# Substitutions in a minibinder against an EssD-like domain protein

The target was a bacterial protein containing a type VII secretion system EssD-like domain. Its binding site lay mainly on strands rich in lysine and arginine, whose side chains offer charged tips on long, nonpolar stems.

Target sequence: MVHNGYTRGSHFDEKGKLKPNQSYKAGKNQYDYTTDAQGRLKTAKADKLKMSGEDRLPHKKSTPGKLKGDHAGHLIGDRFGGSPDYDNLVSQTSKVNLSEFKKLENQWAKALDGVPPKDVKVNIKVNYPDAVSKRPSSFDVRYTIDGKPYRQVLTN

Starting minibinder sequence: QSSSSVASAMAKRFRELGLDDDAQRFEAQTEGKSAGEQIEIALELLQEMEENGENAEDVQQLVVELMFLIDDNGGDESRYEALDDIHNAVQRRL

The two are predicted to dock like this:
Amino acid sequence: MVHNGYTRGSHFDEKGKLKPNQSYKAGKNQYDYTTDAQGRLKTAKADKLKMSGEDRLPHKKSTPGKLKGDHAGHLIGDRFGGSPDYDNLVSQTSKVNLSEFKKLENQWAKALDGVPPKDVKVNIKVNYPDAVSKRPSSFDVRYTIDGKPYRQVLTN
Amino acid sequence: QSSSSVASAMAKRFRELGLDDDAQRFEAQTEGKSAGEQIEIALELLQEMEENGENAEDVQQLVVELMFLIDDNGGDESRYEALDDIHNAVQRRL
């Protein structure tokens, strides 16, 4: 299907599913992603996280493996120019989406908006409970702020 | 230039933490080794540091640094599992 007049990247197959074993860039700030052998989002990396200068974009809602009450959550947030398509979206509990990721994003945005601005690097590894599940079990979030390393694991 | 290697990145972190002797020893141990070998040497060192009860904040930063380096070198689930175990043990001491 056409995505609001934009052509999807080659990391999507003809059915609109992520291809397996891909490395691709997505979103306005062209962050780096990989998929696993099952075509599931595996990693999202921002070597240099940036604030987006644009209004929020509506995002896709029907993420794989979504349970009742789940949200379609960005791996790299819209405020940082993360893609609104399934190349950057996973099924998350409401707590992970609205609280745990939001707190991290607020910390990163504050660092980026500082005087002087701090450099932020983010590596997100998506874990699954088995080889067939399409819903993440946890998010292993590693980041640096001015080179100092931090890690937080978010149980989904 | 070796400054972008796994060994040089870890040694730089050691020095930033004030662990200059560890940095020097680690550089010697990893000289001429592949990235995979350097990661394994680093992992064994971090396991030893945690078992010896070395400064928890230092071990935590070193563990996360190594996770970043594995991220940049193709990833490896068994290495992530080993580092996660160390990280969890460190977190119990913080």

The 94-residue binder met this site chiefly through helices 4 and 5. All structures and binding effects were predicted by computation, not measured. Each candidate was built from and compared with the current lead, initially the starting design.

## Asp71Phe and Glu77Asp

Asp71Phe with Glu77Asp ranked far worse. On helix 4, Asp71 had hydrogen-bonded to target Lys45 and Asn123 and formed a salt bridge with target Arg142, while Glu77 on helix 5 had paired with target Lys125. The candidate could not be placed reliably, and the two effects could not be separated.

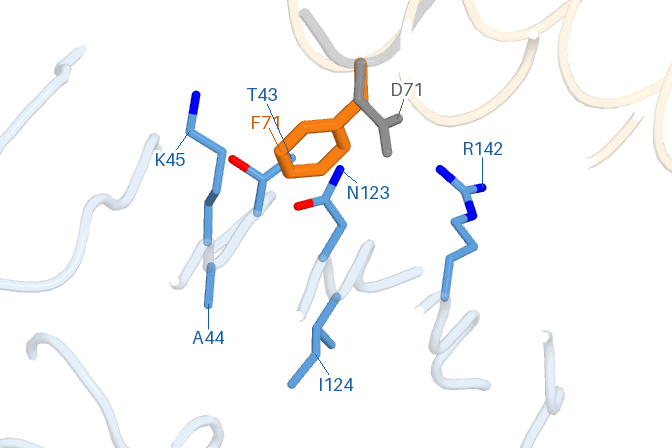
Asp71Phe near target Lys45, Asn123 and Arg142, with the old side chain gray, the new one orange and target residues blue. The close-ups each come from a single predicted structure, whose polar contacts are dashed; only those that persist from model to model count as bonds in the text.

## Asp71Met

Asp71Met alone was computed to be strongly unfavorable, again without a dependable binding mode. Both nonpolar replacements removed the carboxylate, suggesting that its pairing with target Arg142 mattered.

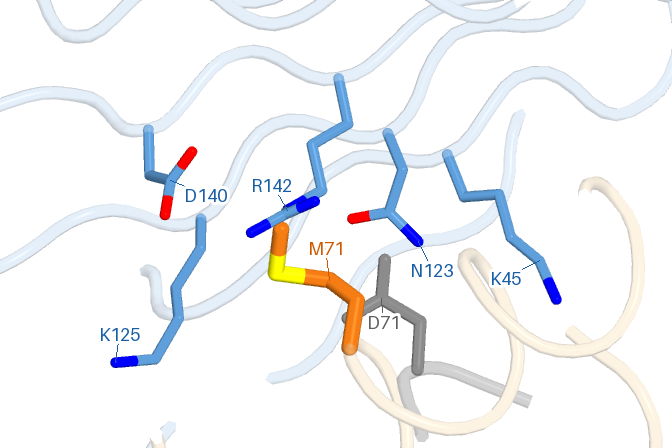
Asp71Met beside target Lys45, Asn123 and Arg142.

## Val64Glu and Tyr80Gln

The candidate carrying Val64Glu and Tyr80Gln ranked far worse, and its position on the target was uncertain. Val64 on helix 4 had rested against target Pro149, Tyr150 and Arg151, and Tyr80 on helix 5 against target Lys125 and Arg142. Either polar replacement may have disrupted this packing.

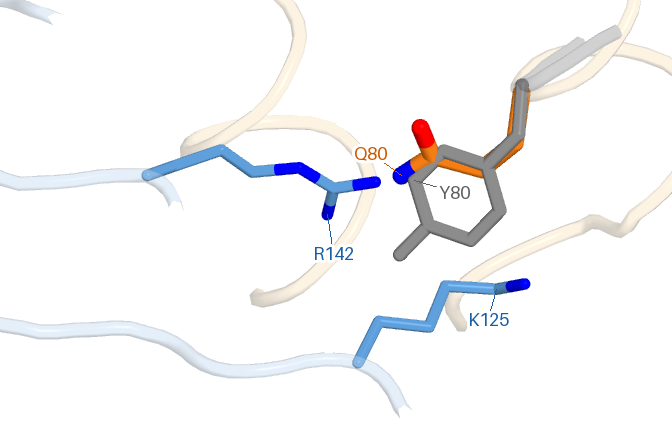
Tyr80Gln, overlaid on the earlier pose, with target Lys125 and Arg142.

## Phe68His

Phe68His ranked far worse than the current lead. From helix 4, Phe68 had covered a target patch formed by Lys121, Asn123, Arg142, Tyr143 and Thr144. No convincing complex emerged with histidine, whose smaller, more polar ring probably suited that surface poorly.

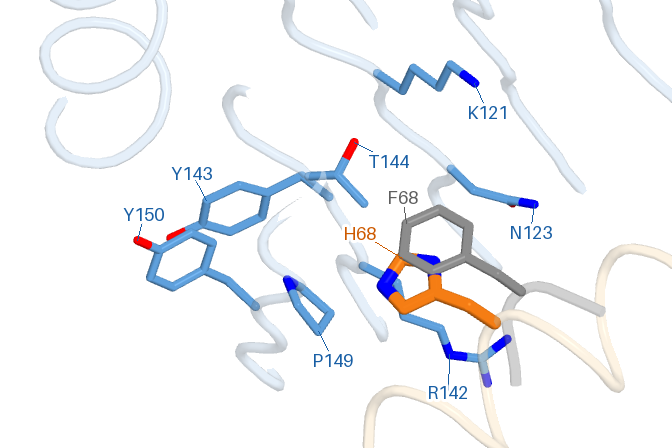
Phe68His among target Lys121, Asn123, Arg142, Tyr143 and Thr144.

## Phe68Met

Phe68Met was computed to be favorable, and this candidate became the current lead. Methionine touched the same target residues as phenylalanine, so the contacts alone did not explain the gain. A flexible hydrophobic chain may have fitted the patch more comfortably than a rigid ring.

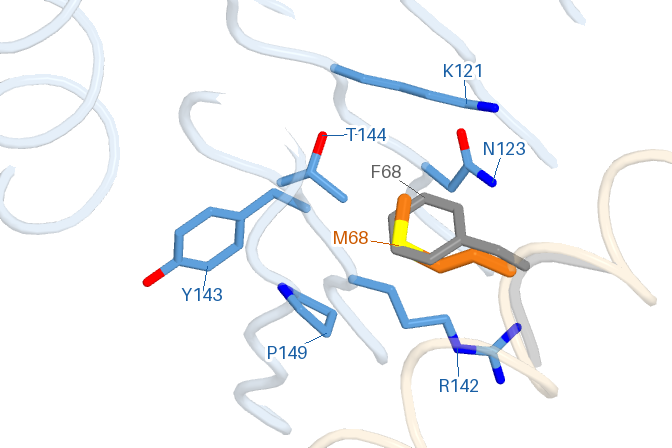
Phe68Met with target Lys121, Asn123, Arg142, Tyr143 and Thr144.

## Glu65Ala and Tyr80His

Together, Glu65Ala and Tyr80His ranked worse. Position 65 on helix 4 only grazed the target before and after. His80 hydrogen-bonded to target Arg142 in place of tyrosine's packing on Lys125 and Arg142, and binder Asp71 lost its packing on target Asn123 and Arg142. The new bond may not have offset those losses.

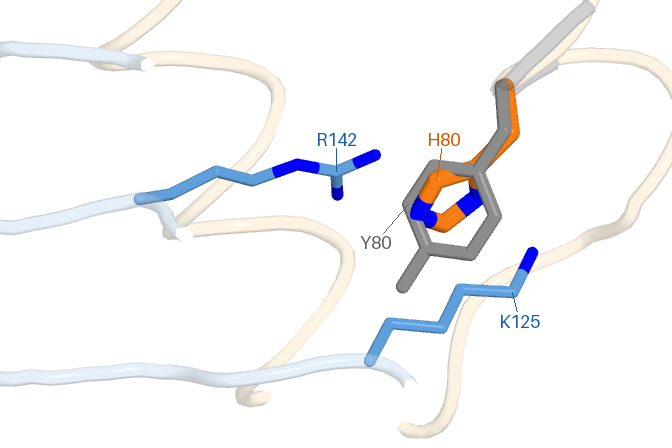
Tyr80His beside target Lys125 and Arg142.

## Met68Ser and His87Gln

Combining Met68Ser with His87Gln was computed to be highly unfavorable and left no trustworthy placement. Met68 had covered the patch around target Tyr143, and His87 on helix 5 had both packed against and hydrogen-bonded to target Arg151. Small, polar serine plausibly left the patch uncovered, although glutamine may also have contributed.

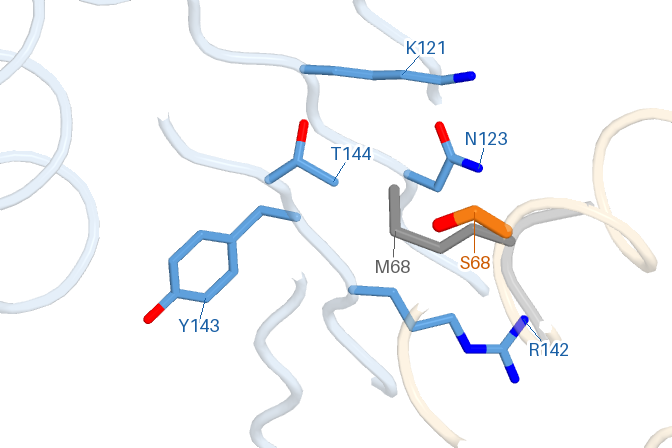
Met68Ser, overlaid on the earlier pose, with target Lys121, Asn123 and Tyr143.

## Asp72Glu

Asp72Glu ranked about the same and was not kept. Asp72 on helix 4 had formed salt bridges with target Lys45 and Lys121. The longer glutamate kept the Lys121 bridge and exchanged the other for a hydrogen bond to target Asn123, apparently an even trade. Both acids sat near the like charge of target Asp47.

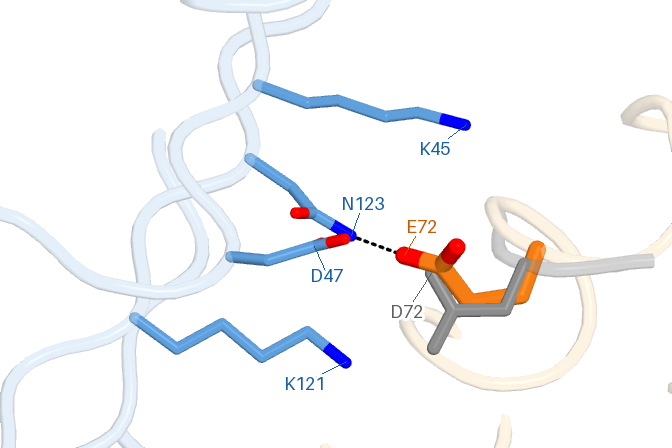
Asp72Glu among target Lys45, Asp47, Lys121 and Asn123.

## Met67Trp

With Met67Trp, the design ranked far worse. Met67 on helix 4 had lain against target Arg142 and Arg151, whereas tryptophan gave no reliable complex. Its bulky, rigid ring may have been too large for that space.

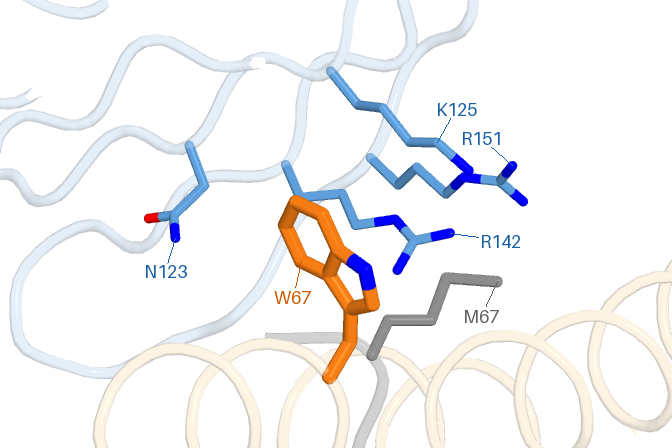
Met67Trp near target Arg142 and Arg151.

## Glu65His and His87Lys

Glu65His plus His87Lys was computed to be strongly unfavorable. Position 65 remained peripheral, but Lys87 replaced histidine's contacts with a positive charge close to target Arg151. Arg13, on binder helix 1, also lost its hydrogen bond to the backbone of target Gly147. Charge repulsion was a plausible cause, though not an isolated one.

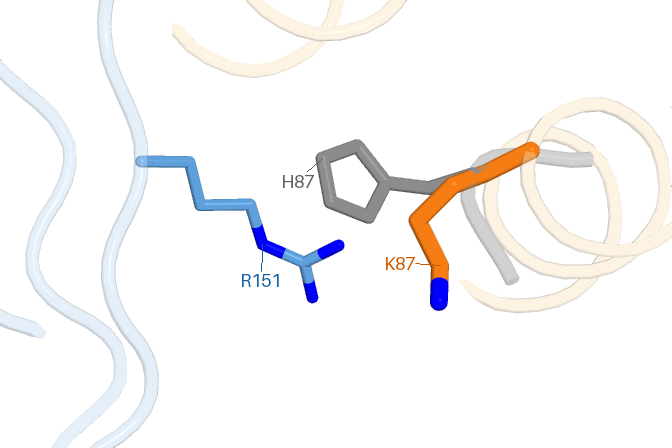
His87Lys beside target Arg151.

## Glu77Ala

On its own, Glu77Ala ranked far worse. It removed a salt bridge to target Lys125, and alanine merely brushed target Arg142. Binder Asp71 also lost its packing and its hydrogen bond to target Asn123. Binder Asp76 and Asp72 picked up target Lys125 and Asn123, respectively, but apparently could not compensate, suggesting that the exact placement of the acid mattered.

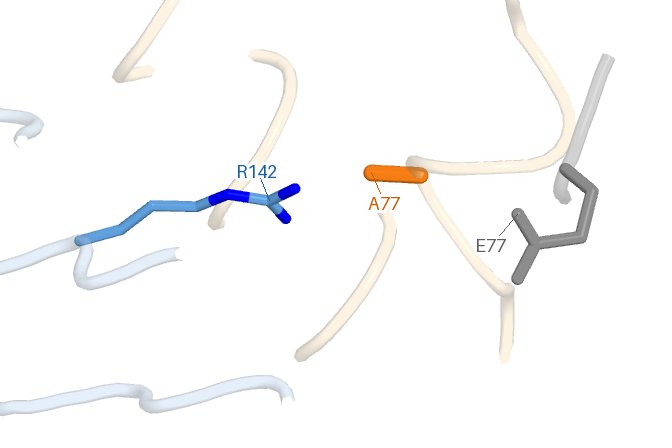
Glu77Ala near target Arg142, with the old binder overlaid on the new pose.

## Gln61Arg and Tyr80Phe

The pairing of Gln61Arg and Tyr80Phe ranked far worse. Gln61 on helix 4 had packed against target Lys148 and Pro149; arginine retained only Lys148 and brought a like charge close to it. Phe80, lacking the hydroxyl, kept contact with target Arg142 but not Lys125. Repulsion, lost packing or both could have been responsible.

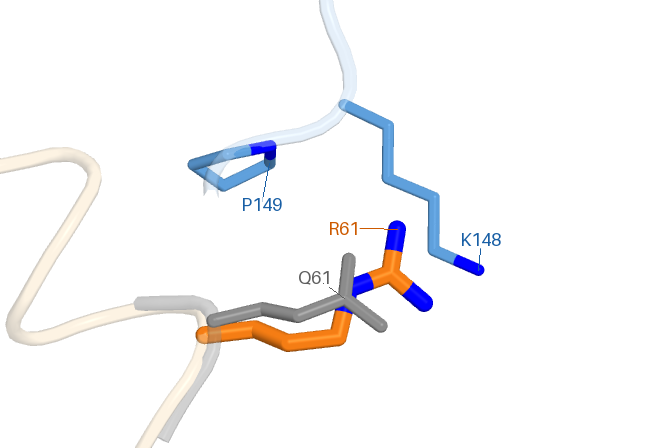
Gln61Arg with target Lys148 and Pro149.

## Met68Ala

Met68Ala was computed to be very unfavorable, with no credible bound arrangement. A methyl group presumably could not span the target patch from Lys121 to Thr144. Alongside the histidine and serine candidates, this suggested that position 68 needed both size and hydrophobicity.

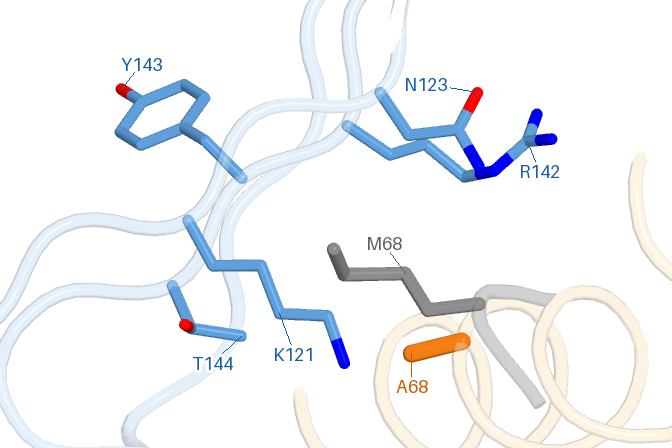
Met68Ala among target Lys121, Asn123, Arg142, Tyr143 and Thr144.

## Arg13Leu and Tyr80Gln

Arg13Leu with Tyr80Gln ranked far worse. Leu13 gave up the hydrogen bond to target Gly147 and, along with binder Glu65, settled against target Pro149. Gln80 exchanged aromatic packing for a hydrogen bond to target Arg142. Elsewhere in the binder, Asp71 lost its packing and Glu77 its salt bridge, so the penalty may have been spread across the interface.

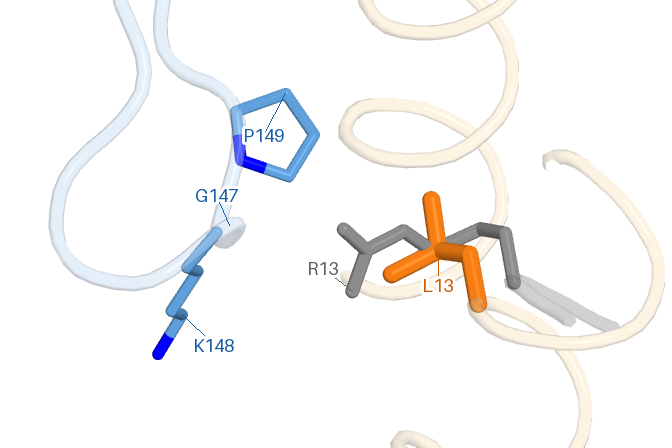
Arg13Leu near target Gly147, Lys148 and Pro149.

## Glu16Lys and His87Tyr

Glu16Lys and His87Tyr together ranked better, and both joined Met68 in the current lead. Position 16 on helix 1 made no persistent target contact in either form. Tyr87 packed against target Arg151 without histidine's hydrogen bond. A larger aromatic face may have suited the arginine, but the contacts did not establish which substitution helped.

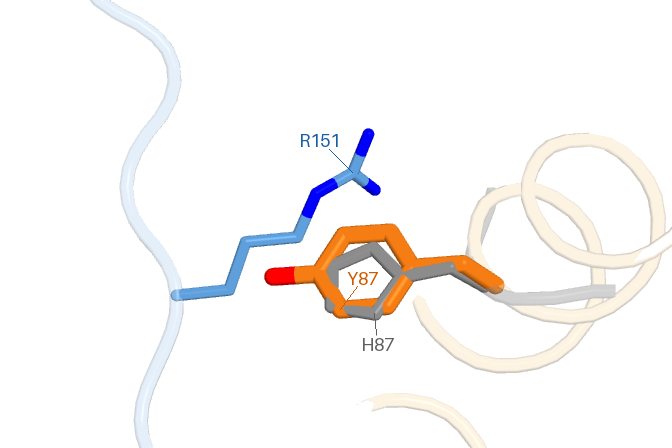
His87Tyr beside target Arg151.

## Met67Leu

Met67Leu was computed to be roughly neutral and was not carried forward. Leucine kept contact with target Arg151 but not Arg142, on which binder Asp71 and Tyr80 also stopped packing. Binder Asp84 came near the like charge of target Asp140. These changes carried no evident cost, suggesting that a medium-sized aliphatic side chain sufficed.

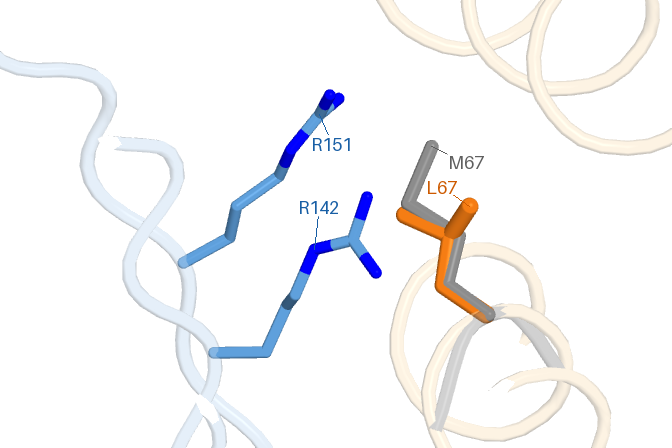
Met67Leu with target Arg142 and Arg151.

## Arg13Ser and Asp72Asn

The candidate with Arg13Ser and Asp72Asn ranked far worse. Ser13 no longer reached target Gly147, and neutral Asn72 lost the salt bridges to target Lys45 and Lys121. Binder Asp71 and Tyr80 also stopped packing on target Arg142, but that had been tolerated with Met67Leu, making the lost polar contacts the likelier explanation.

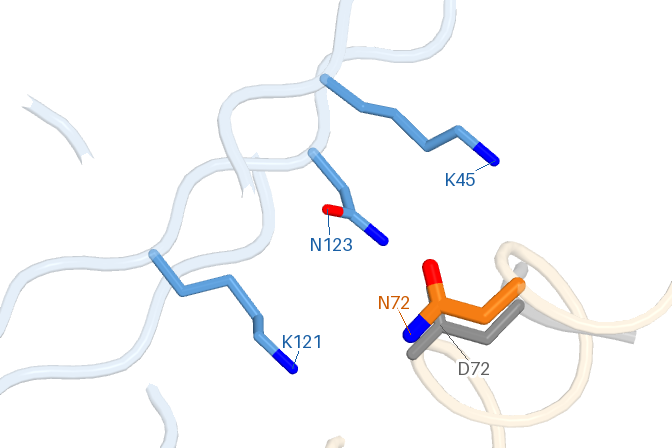
Asp72Asn near target Lys45, Lys121 and Asn123.

## The resulting design and the target's preferences

The best design carried Glu16Lys, Phe68Met and His87Tyr. It ranked far better than the start, and its interface was predicted with confidence.

Final sequence: QSSSSVASAMAKRFRKLGLDDDAQRFEAQTEGKSAGEQIEIALELLQEMEENGENAEDVQQLVVELMMLIDDNGGDESRYEALDDIYNAVQRRL

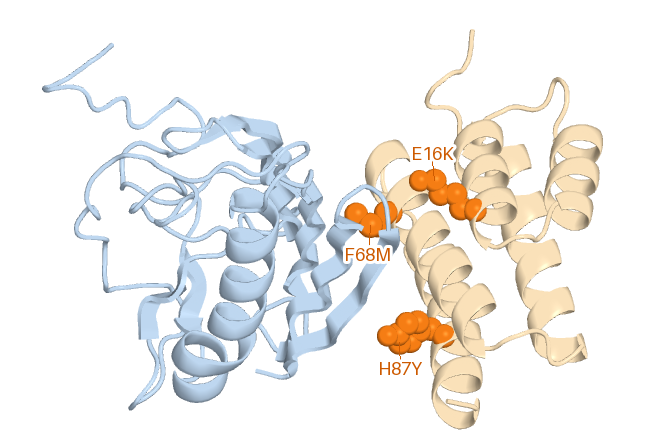
The final complex, with the target pale blue, the binder pale orange and the Glu16Lys, Phe68Met and His87Tyr side chains as orange spheres.

The predictions favored a hydrophobic center on binder helix 4: methionine at 68 over the patch around target Tyr143, methionine or leucine at 67 against target Arg151, and the retained Val64 against target Pro149 and Tyr150. Around it they favored acids facing the target's basic residues, with binder Asp71 paired to Arg142, Glu77 to Lys125, and either acid at 72 to Lys121. Binder Asp84 paired with target Arg151 but was never varied.

Less directly, from paired substitutions, the predictions favored binder tyrosines at 80 and 87 against target Arg142 and Arg151, and binder Arg13 reaching the backbone of target Gly147. They disfavored small or polar residues at 68, tryptophan at 67 and removal of the acids at 71 or 77. Positive charges at binder positions 61 and 87, beside target Lys148 and Arg151, also appeared best avoided.